# Fitting a nanobody to the loops of a UspA domain

A phenylalanine, flanked in sequence by two acidic residues, sits in a long loop of our target, a UspA domain-containing protein from Actinomycetota. That loop forms most of the site, together with another loop and a few helical positions. Nothing here is measured: the structures and the effects on binding are all computed predictions.

Target: MTRPVLVGWSGSEVSNRAVEVAAGFAERRGVALRVVLGWDFLDQPGYEFDPQITPEKVQKTLERAVVAVRERHPSVLITCEALMGWAPAVVTEAAEFADLLVLGRSDKTKGHFGDWSPDVLVRRVRVPVVYVP

Starting nanobody: QVQLQESGGGLVQAGGSLRLSCAASGNTSSIKGMGWYRQAPGKEREFVAAILRSGTTFYADSVKGRFTISRDNAKNTVYLQMNSLKPEDTAVYYCASDNPGYWGQGTQVTVSS

Predicted structure:
């Protein structure tokens, strides 16, 4: 019963890099990688807003995003879950059960409820955090 | 850029109604959807309702049948009609636009028993 490495994914290029870095950490530590996406109908992942979005489409988008990472890290058990909610809250809750949290670094300094800023998240979690530029 | 301004919050007794408004100004042509989130003391922000430019609407399960979101395109304004209010609806209500979005300052809704 080992705690996984946790990574947040948002569909951004920096979050794609964060997933790759997190997979490397999980491989070196001999633990699973858990990938989570916080989303809702106004805050969708990916590049284009989909007026017909469903939870099933969002989960499939997340699953597609990790296909190549699984191929590059075949020894790592990768799980991924799309959860409806504010992304910092989703990540904070998930981090309670993680060994390490990996996040893409955002340049947003005055982010609102959807802000991934390290300053917002570092005060909410109690596990080590790695920020990927 | 885009500014969102909420109004219509206040104190109401359980079972009562309120209507929230959110006016968008600035460069609004890129907005494909608008909606409402709420955050109660000590809780995380949660999605309440959204309306898309197409007219499609979405609601959180906790408010279905009680809340109605609507839009006046001529005024770039979205409304949230809140009926049959309960104490658990007490929160700051925030207007928001679609990804990546803009947020309003929030309007307090307090439902007394």
């Amino acid at each position: 019963m080992t705690r996984p490495v946790l990574v947040g994914w948002s569909g951004s290029e920096v979050s794609n890099r964060a997933v790759e870095v997190a997979a490397g950490f999980a491989e070196r530590r001999g633990v699973a990688l858990r990938v989570v996406l916080g989303w809702d109908f106004l805050d969708q992942p990916g590049y284009e807003f989909d007026p017909q979005i469903t939870p099933e489409k969002v989960q499939k988008t997340l699953e597609r995003a990790v296909v190549a990472v699984r191929e590059r890290h075949p020894s790592v058990l990768i799980t991924c879950e799309a959860l409806m909610g504010w992304a910092p809250a989703v990540v904070t809750e998930a981090a309670e059960f993680a060994d390490l949290l990996v996040l893409g670094r955002s340049d947003k300094t005055k982010g609102h409820f959807g802000d991934w800023s390290p300053d917002v998240l570092v005060r909410r979690v109690r596990v080590p955090v790695v920020y990927v530029p | 850029q885009v500014q969102l301004q909420e109004s219509g919050g206040g104190l109401v007794q359980a079972g009562g109604s309120l209507r929230l408004s959110c006016a968008a100004s600035g460069n609004t042509s890129s907005i494909k959807g608008m909606g409402w989130y709420r955050q109660a003391p000590g809780k995380e922000r949660e999605f309440v309702a959204a309306i898309l430019r197409s007219g499609t609407t979405f609601y959180a399960d906790s408010v279905k049948g009680r809340f109605t979101i609507s839009r006046d395109n001529a005024k770039n304004t979205v409304y949230l009609q809140m009926n049959s209010l309960k104490p658990e609806d007490t929160a700051v209500y925030y207007c928001a636009s679609d990804n990546p979005g803009y947020w309003g300052q929030g309007t307090q809704v307090t439902v007394s028993s």

Numbering runs sequentially along each chain, with no antibody scheme. Every substitution is in the nanobody and is made on the running best, initially the starting design.

## Round 1: M34→F and F58→M

M34, in CDR1, grazes target L42. F58, in CDR2, rests against target F41. Does this variant bind worse than the running best?

Prediction: Yes, worse. No reliable pose emerges. Losing the pairing of aromatic rings may hurt, but so may the added bulk at 34.

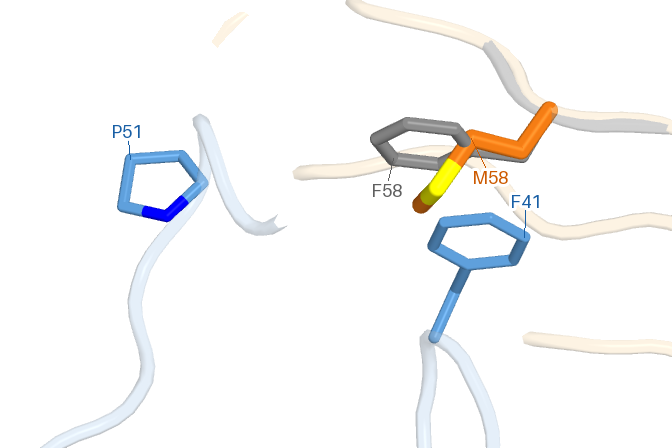
F58→M overlaid on the earlier pose near target F41 and P51, with the old side chain gray, the new one orange and target residues blue. The close-ups each come from a single predicted structure, whose polar contacts are dashed; only those that persist from model to model count as bonds in the text.

## Round 2: F58→D

Now only the ring against target F41 changes. In which direction does F58→D push binding?

Prediction: Downward. The nanobody cannot be placed with confidence. A short, charged aspartate is probably a poor partner for a nonpolar ring.

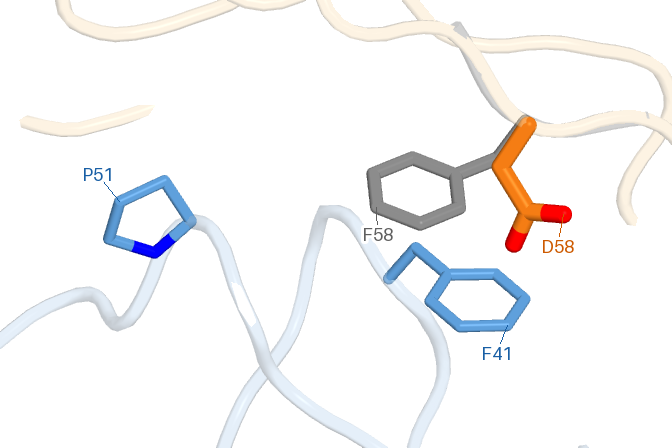
F58→D overlaid on the earlier pose, with target F41 and P51.

## Round 3: L52→F and A96→P

L52, in CDR2, lies against target F49 and P51, while A96, in CDR3, brushes target L42. Is binding preserved, improved or reduced?

Prediction: Reduced. The pose is uncertain. Phenylalanine could crowd the target loop, or proline could distort the base of CDR3.

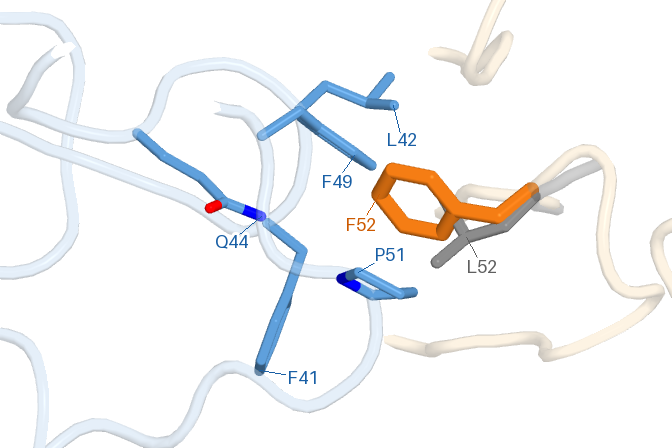
L52→F overlaid on the earlier pose, with target F41, L42, Q44, F49 and P51.

## Round 4: F58→I

A branched hydrocarbon replaces the ring that meets target F41. Is binding lost with F58→I?

Prediction: Yes, binding declines. There is no dependable pose, which suggests that being hydrophobic is not enough here.

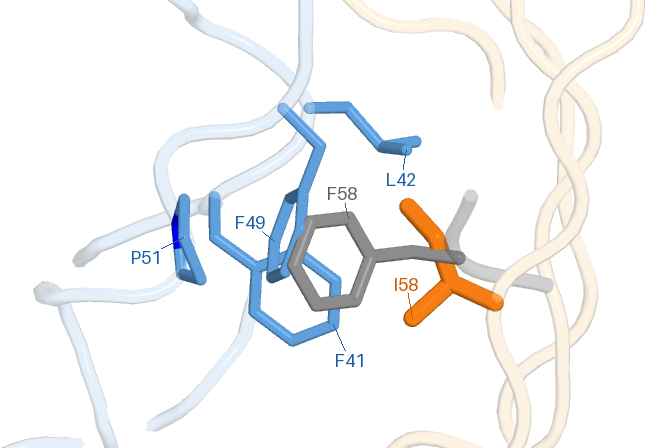
F58→I with target F41, L42, F49 and P51.

## Round 5: G33→L and D98→N

G33, in CDR1, has marginal contact with target L42. D98, in CDR3, leans on target F49. Do these substitutions cost us anything in binding?

Prediction: Yes, binding suffers. Without a trustworthy pose, the effect of enlarging glycine cannot be separated from that of neutralizing aspartate.

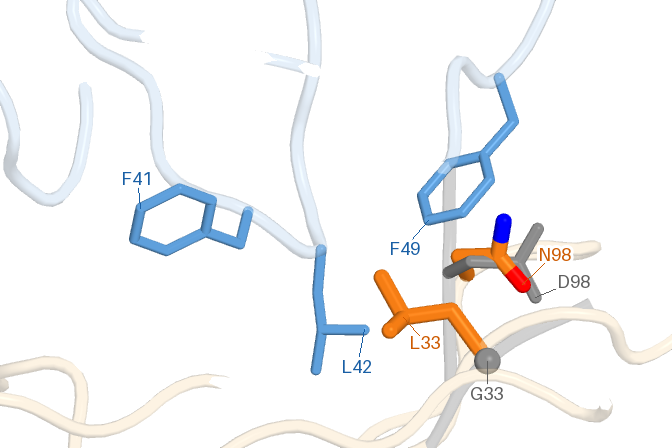
D98→N and G33→L overlaid on the earlier pose, with target F41, L42 and F49.

## Round 6: F58→L

Leucine takes the place of the ring beside target F41. Is this variant a weaker binder than the running best?

Prediction: Yes, weaker, and without a clear pose. Every replacement at 58 has fared worse, so phenylalanine's broad, flat face likely matters.

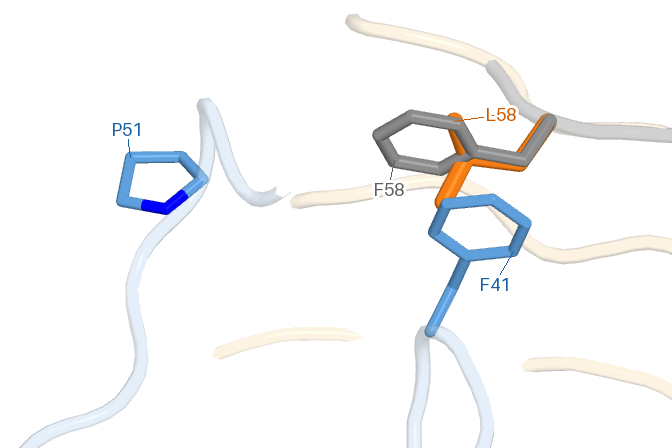
F58→L overlaid on the earlier pose, with target F41 and P51.

## Round 7: S30→G, D98→K and G101→D

S30 in CDR1 and G101 in CDR3 make no lasting contact with the target, while D98 touches target F49. Which way does this trio push binding?

Prediction: Sharply upward, giving a new running best with all three substitutions. K98 lies along target L42, F49 and F113 and forms a salt bridge with target D43. D101 meets target F113, and G30 makes no lasting contact.

Lysine plausibly suits this spot because its hydrocarbon stem can pack against nonpolar residues while its positive tip reaches an acid. This round alone cannot assign the credit, though.

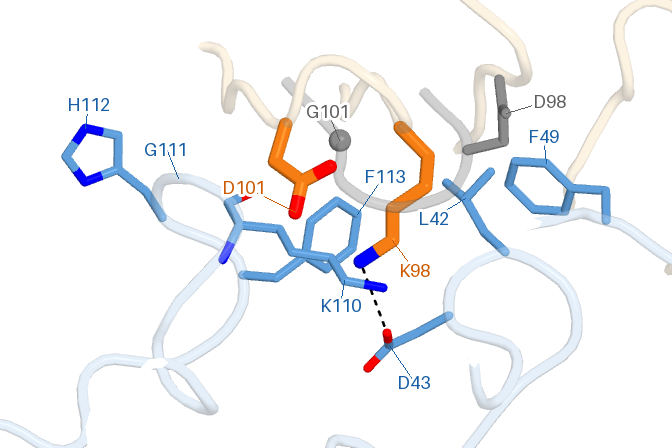
D98→K and G101→D with target L42, D43, F49, K110, G111, H112 and F113.

## Round 8: D101→N

D101 sits against target F113. Is binding preserved, improved or reduced when the acid becomes an amide?

Prediction: Preserved, and the running best keeps D101. N101 touches target G111, H112 and F113 and hydrogen-bonds to the G111 backbone, but nanobody W103 loses its bond to the target H112 backbone. The changes may cancel, and the negative charge seems dispensable.

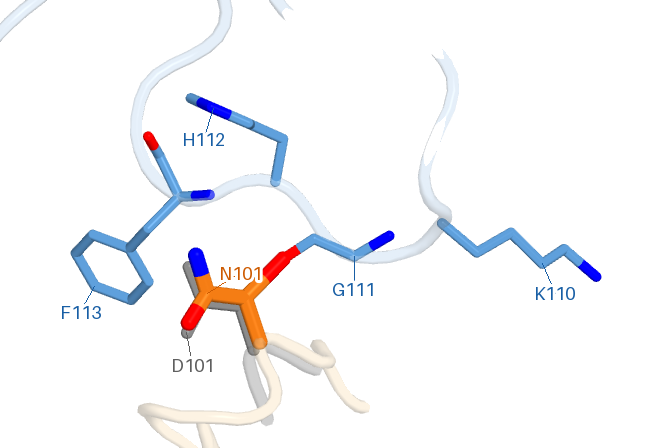
D101→N with target K110, G111, H112 and F113.

## Round 9: K98→V

K98 spans target L42, F49 and F113 and pairs with target D43. Is binding lost with valine?

Prediction: Yes, it falls steeply. V98 retains only target F49, and the nanobody shifts. New contacts with target L42 and D43 appear elsewhere, but nanobody Y37, T56 and F58 lose target F113, P51 and I53, respectively. This lone substitution shows that K98 matters, probably through its reach and charge.

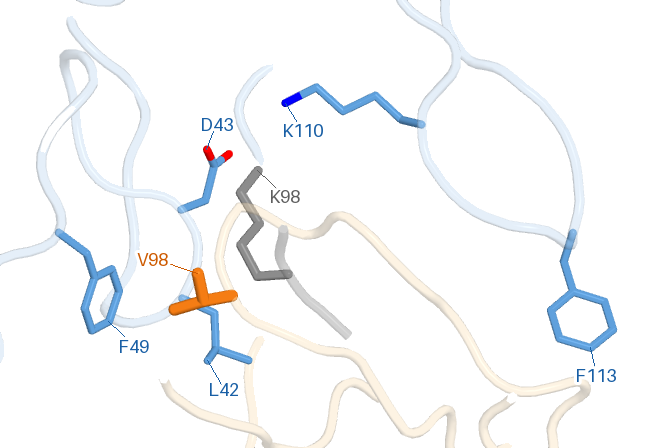
K98→V with target L42, D43, F49, K110 and F113.

## Round 10: T56→F, S97→P and D101→Q

T56, in CDR2, rests on target P51. In CDR3, S97 skims target F113 and D101 packs against it. Is there a cost in binding?

Prediction: Yes, a large one. No convincing pose remains. Proline may bend the backbone next to K98, though either other substitution could be responsible.

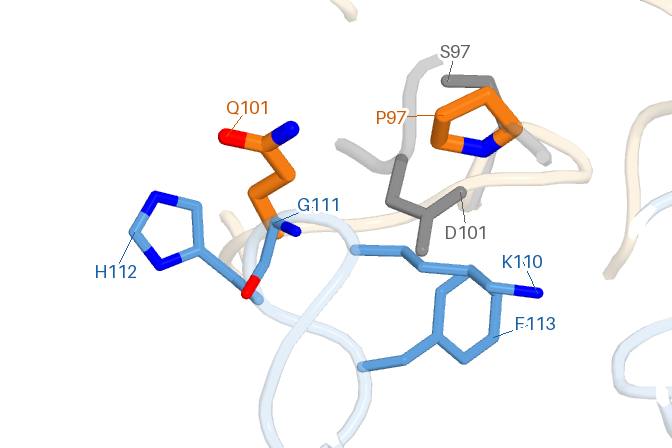
D101→Q and S97→P overlaid on the earlier pose, with target K110, G111, H112 and F113.

## Round 11: S97→L and K98→F

S97 only brushes target F113, whereas K98 engages target L42, D43, F49 and F113. Does this more hydrophobic variant bind worse than the running best?

Prediction: Yes, far worse. Its placement is unresolved. Phenylalanine cannot form a salt bridge with target D43, a likely handicap, and L97 may contribute too.

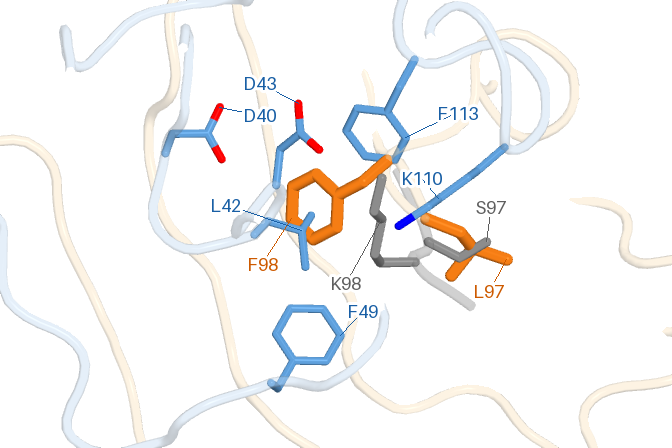
K98→F and S97→L overlaid on the earlier pose, with target D40, L42, D43, F49, K110 and F113.

## Round 12: K32→I and G33→L

In CDR1, K32 lies against target F49, and G33 grazes target L42 and F49. In which direction does this pair push binding?

Prediction: Steeply downward. L33 packs against both target residues and nanobody F47 gains target L42, but I32 scarcely reaches target F49. Nanobody T56 and F58 also lose target P51 and I53. Leucine may act as a wedge, consistent with round 5, although G33→L is never tested alone.

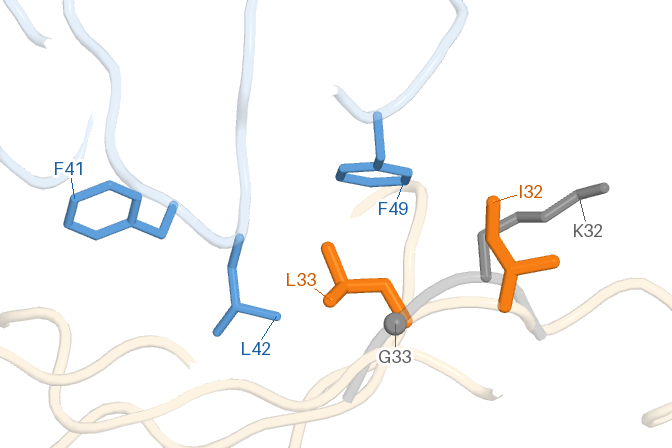
G33→L and K32→I with target F41, L42 and F49.

## Round 13: L52→V

L52 covers target F49 and P51. Does a shorter side chain preserve, improve or reduce binding?

Prediction: Binding is preserved, and L52 stays in the running best. V52 keeps target F49 but lets go of P51, while nanobody F47 picks up target L42. The contact between position 52 and target P51 appears optional.

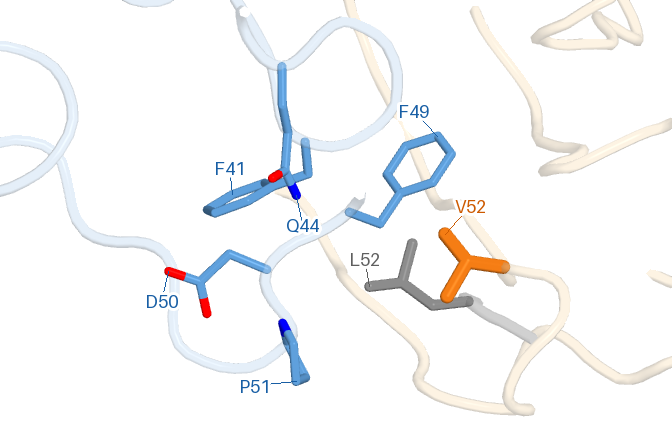
L52→V with target F41, Q44, F49, D50 and P51.

## Round 14: A96→N and K98→N

A96 lightly touches target L42 and F113. K98 packs against those and target F49, and pairs with target D43. Is binding lost with asparagine at both positions?

Prediction: Yes, it drops heavily. N96 just grazes target L42, and N98 keeps only target F49. The pose moves, separating nanobody Y37 from target F113, and T56 and F58 from target P51. The resemblance to round 9 points to the missing lysine, without clearing N96.

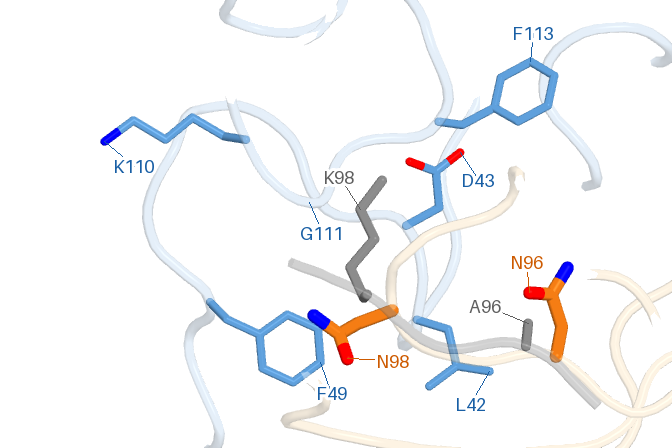
K98→N and A96→N with target L42, D43, F49, K110, G111 and F113.

## Round 15: L52→F, S54→F and N99→S

In CDR2, L52 contacts target F49 and P51, and S54 skims target P51. N99, in CDR3, hydrogen-bonds to the backbone of target Y47. Do these changes cost us binding?

Prediction: Yes, binding weakens. F52 keeps leucine's partners, F54 finds no stable one, and S99 merely brushes target F49. The lost hydrogen bond is a plausible cause, but the added rings could also be responsible.

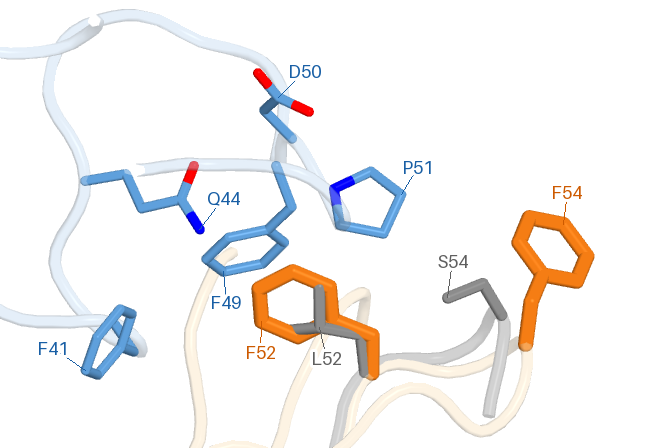
L52→F and S54→F with target F41, Q44, F49, D50 and P51.

## Round 16: A96→H

A96 sits just within reach of target L42 and F113. Is the histidine variant worse at binding than the running best?

Prediction: Yes, worse. H96 packs against target L42, but nanobody Y37, K98 and D101 all lose their packing with target F113. The larger side chain seems to displace that ring.

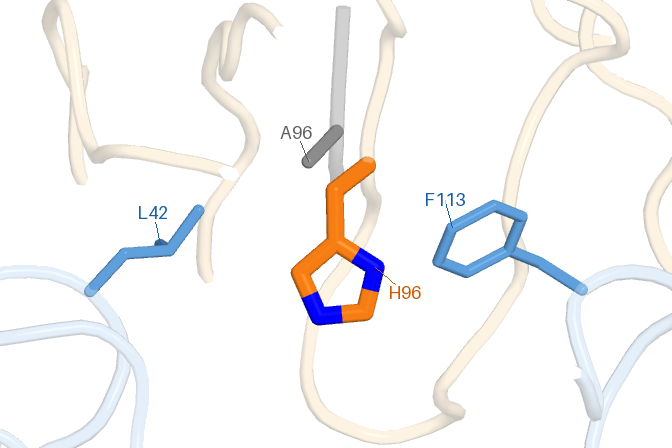
A96→H with target L42 and F113.

## Round 17: S54→K and D101→I

S54 grazes target P51, and D101 rests on target F113. Which way do these substitutions push binding?

Prediction: Upward, and both join the running best. K54 has no persistent target contact. I101 packs against target T109, K110 and F113 and makes a backbone-to-backbone hydrogen bond with T109. Nanobody Y37 and W103 gain target W86, while W103 gives up target H112.

Isoleucine's nonpolar surface may help seat this loop, though K54 could also contribute by adding positive charge near an acidic stretch of the target.

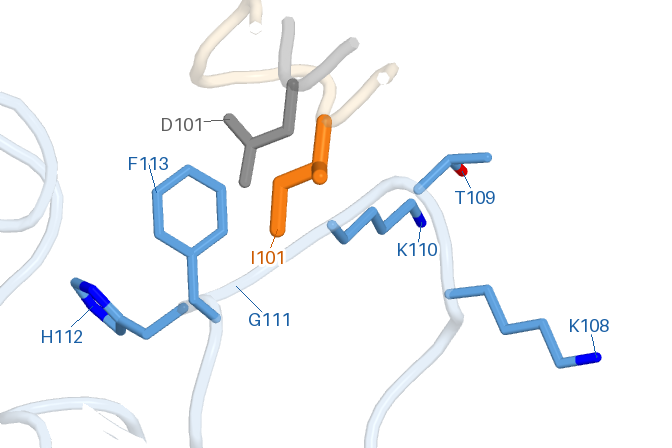
D101→I with target K108, T109, K110, G111, H112 and F113.

## Round 18: T28→I

T28, in CDR1, makes no lasting contact with the target. Is binding preserved, improved or reduced following T28→I?

Prediction: Improved, so this becomes the running best. I28 makes no lasting contact either, although nanobody E44 now packs against target W86. The contacts do not explain the gain.

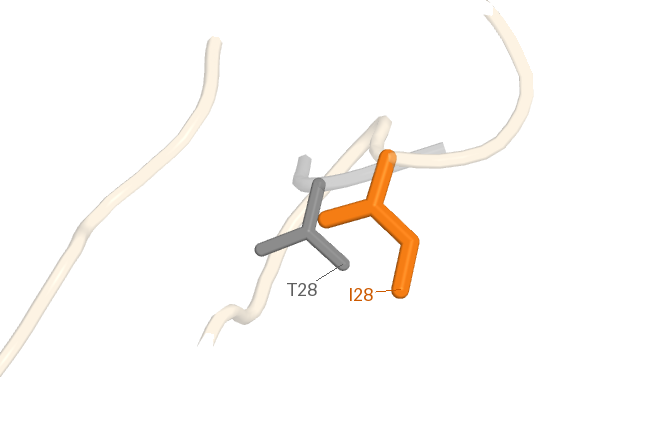
T28→I, with no target residue close enough to be drawn.

## What this target wants

The best design overall carries T28→I, S30→G, S54→K, D98→K and G101→I. It is predicted to bind far better than the starting nanobody, with a confidently modelled interface.

Final nanobody: QVQLQESGGGLVQAGGSLRLSCAASGNISGIKGMGWYRQAPGKEREFVAAILRKGTTFYADSVKGRFTISRDNAKNTVYLQMNSLKPEDTAVYYCASKNPIYWGQGTQVTVSS

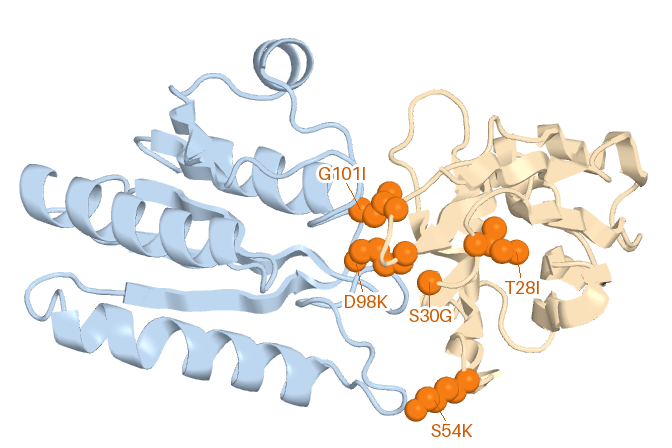
The final complex, with the target pale blue, the nanobody pale orange and side chains that differ from the start shown as orange spheres.

The predictions most clearly favor two nanobody residues. Position 98 wants a long, positive side chain, here lysine, lying across target L42, F49 and F113 and pairing with target D43. Position 58 wants phenylalanine, whose ring meets target F41, P51 and I53.

Around these, the models accept leucine or valine at 52, against target F49. With less certainty, they favor isoleucine at 101 against target T109, K110 and F113, asparagine at 99 for the target Y47 backbone, and lysine at 32, which ends up pairing with target E48. I28 helps for reasons that remain unclear.

The framework carries much of the remaining modelled interface, though no round varies it. Nanobody Y37 hydrogen-bonds to target D40, F47 covers target D40, F41 and L42, and E44 forms a salt bridge with target R124. Nanobody R45 and W103 pack against target W86.

The predictions argue against replacing K98 or F58, and against enlarging A96. Leucine at 33, phenylalanine at 52 and proline at 96 or 97 also deserve caution, though they are tested only alongside other substitutions. Extra bulk appears to be a poor trade when it loosens the nanobody's hold on target F113 or P51.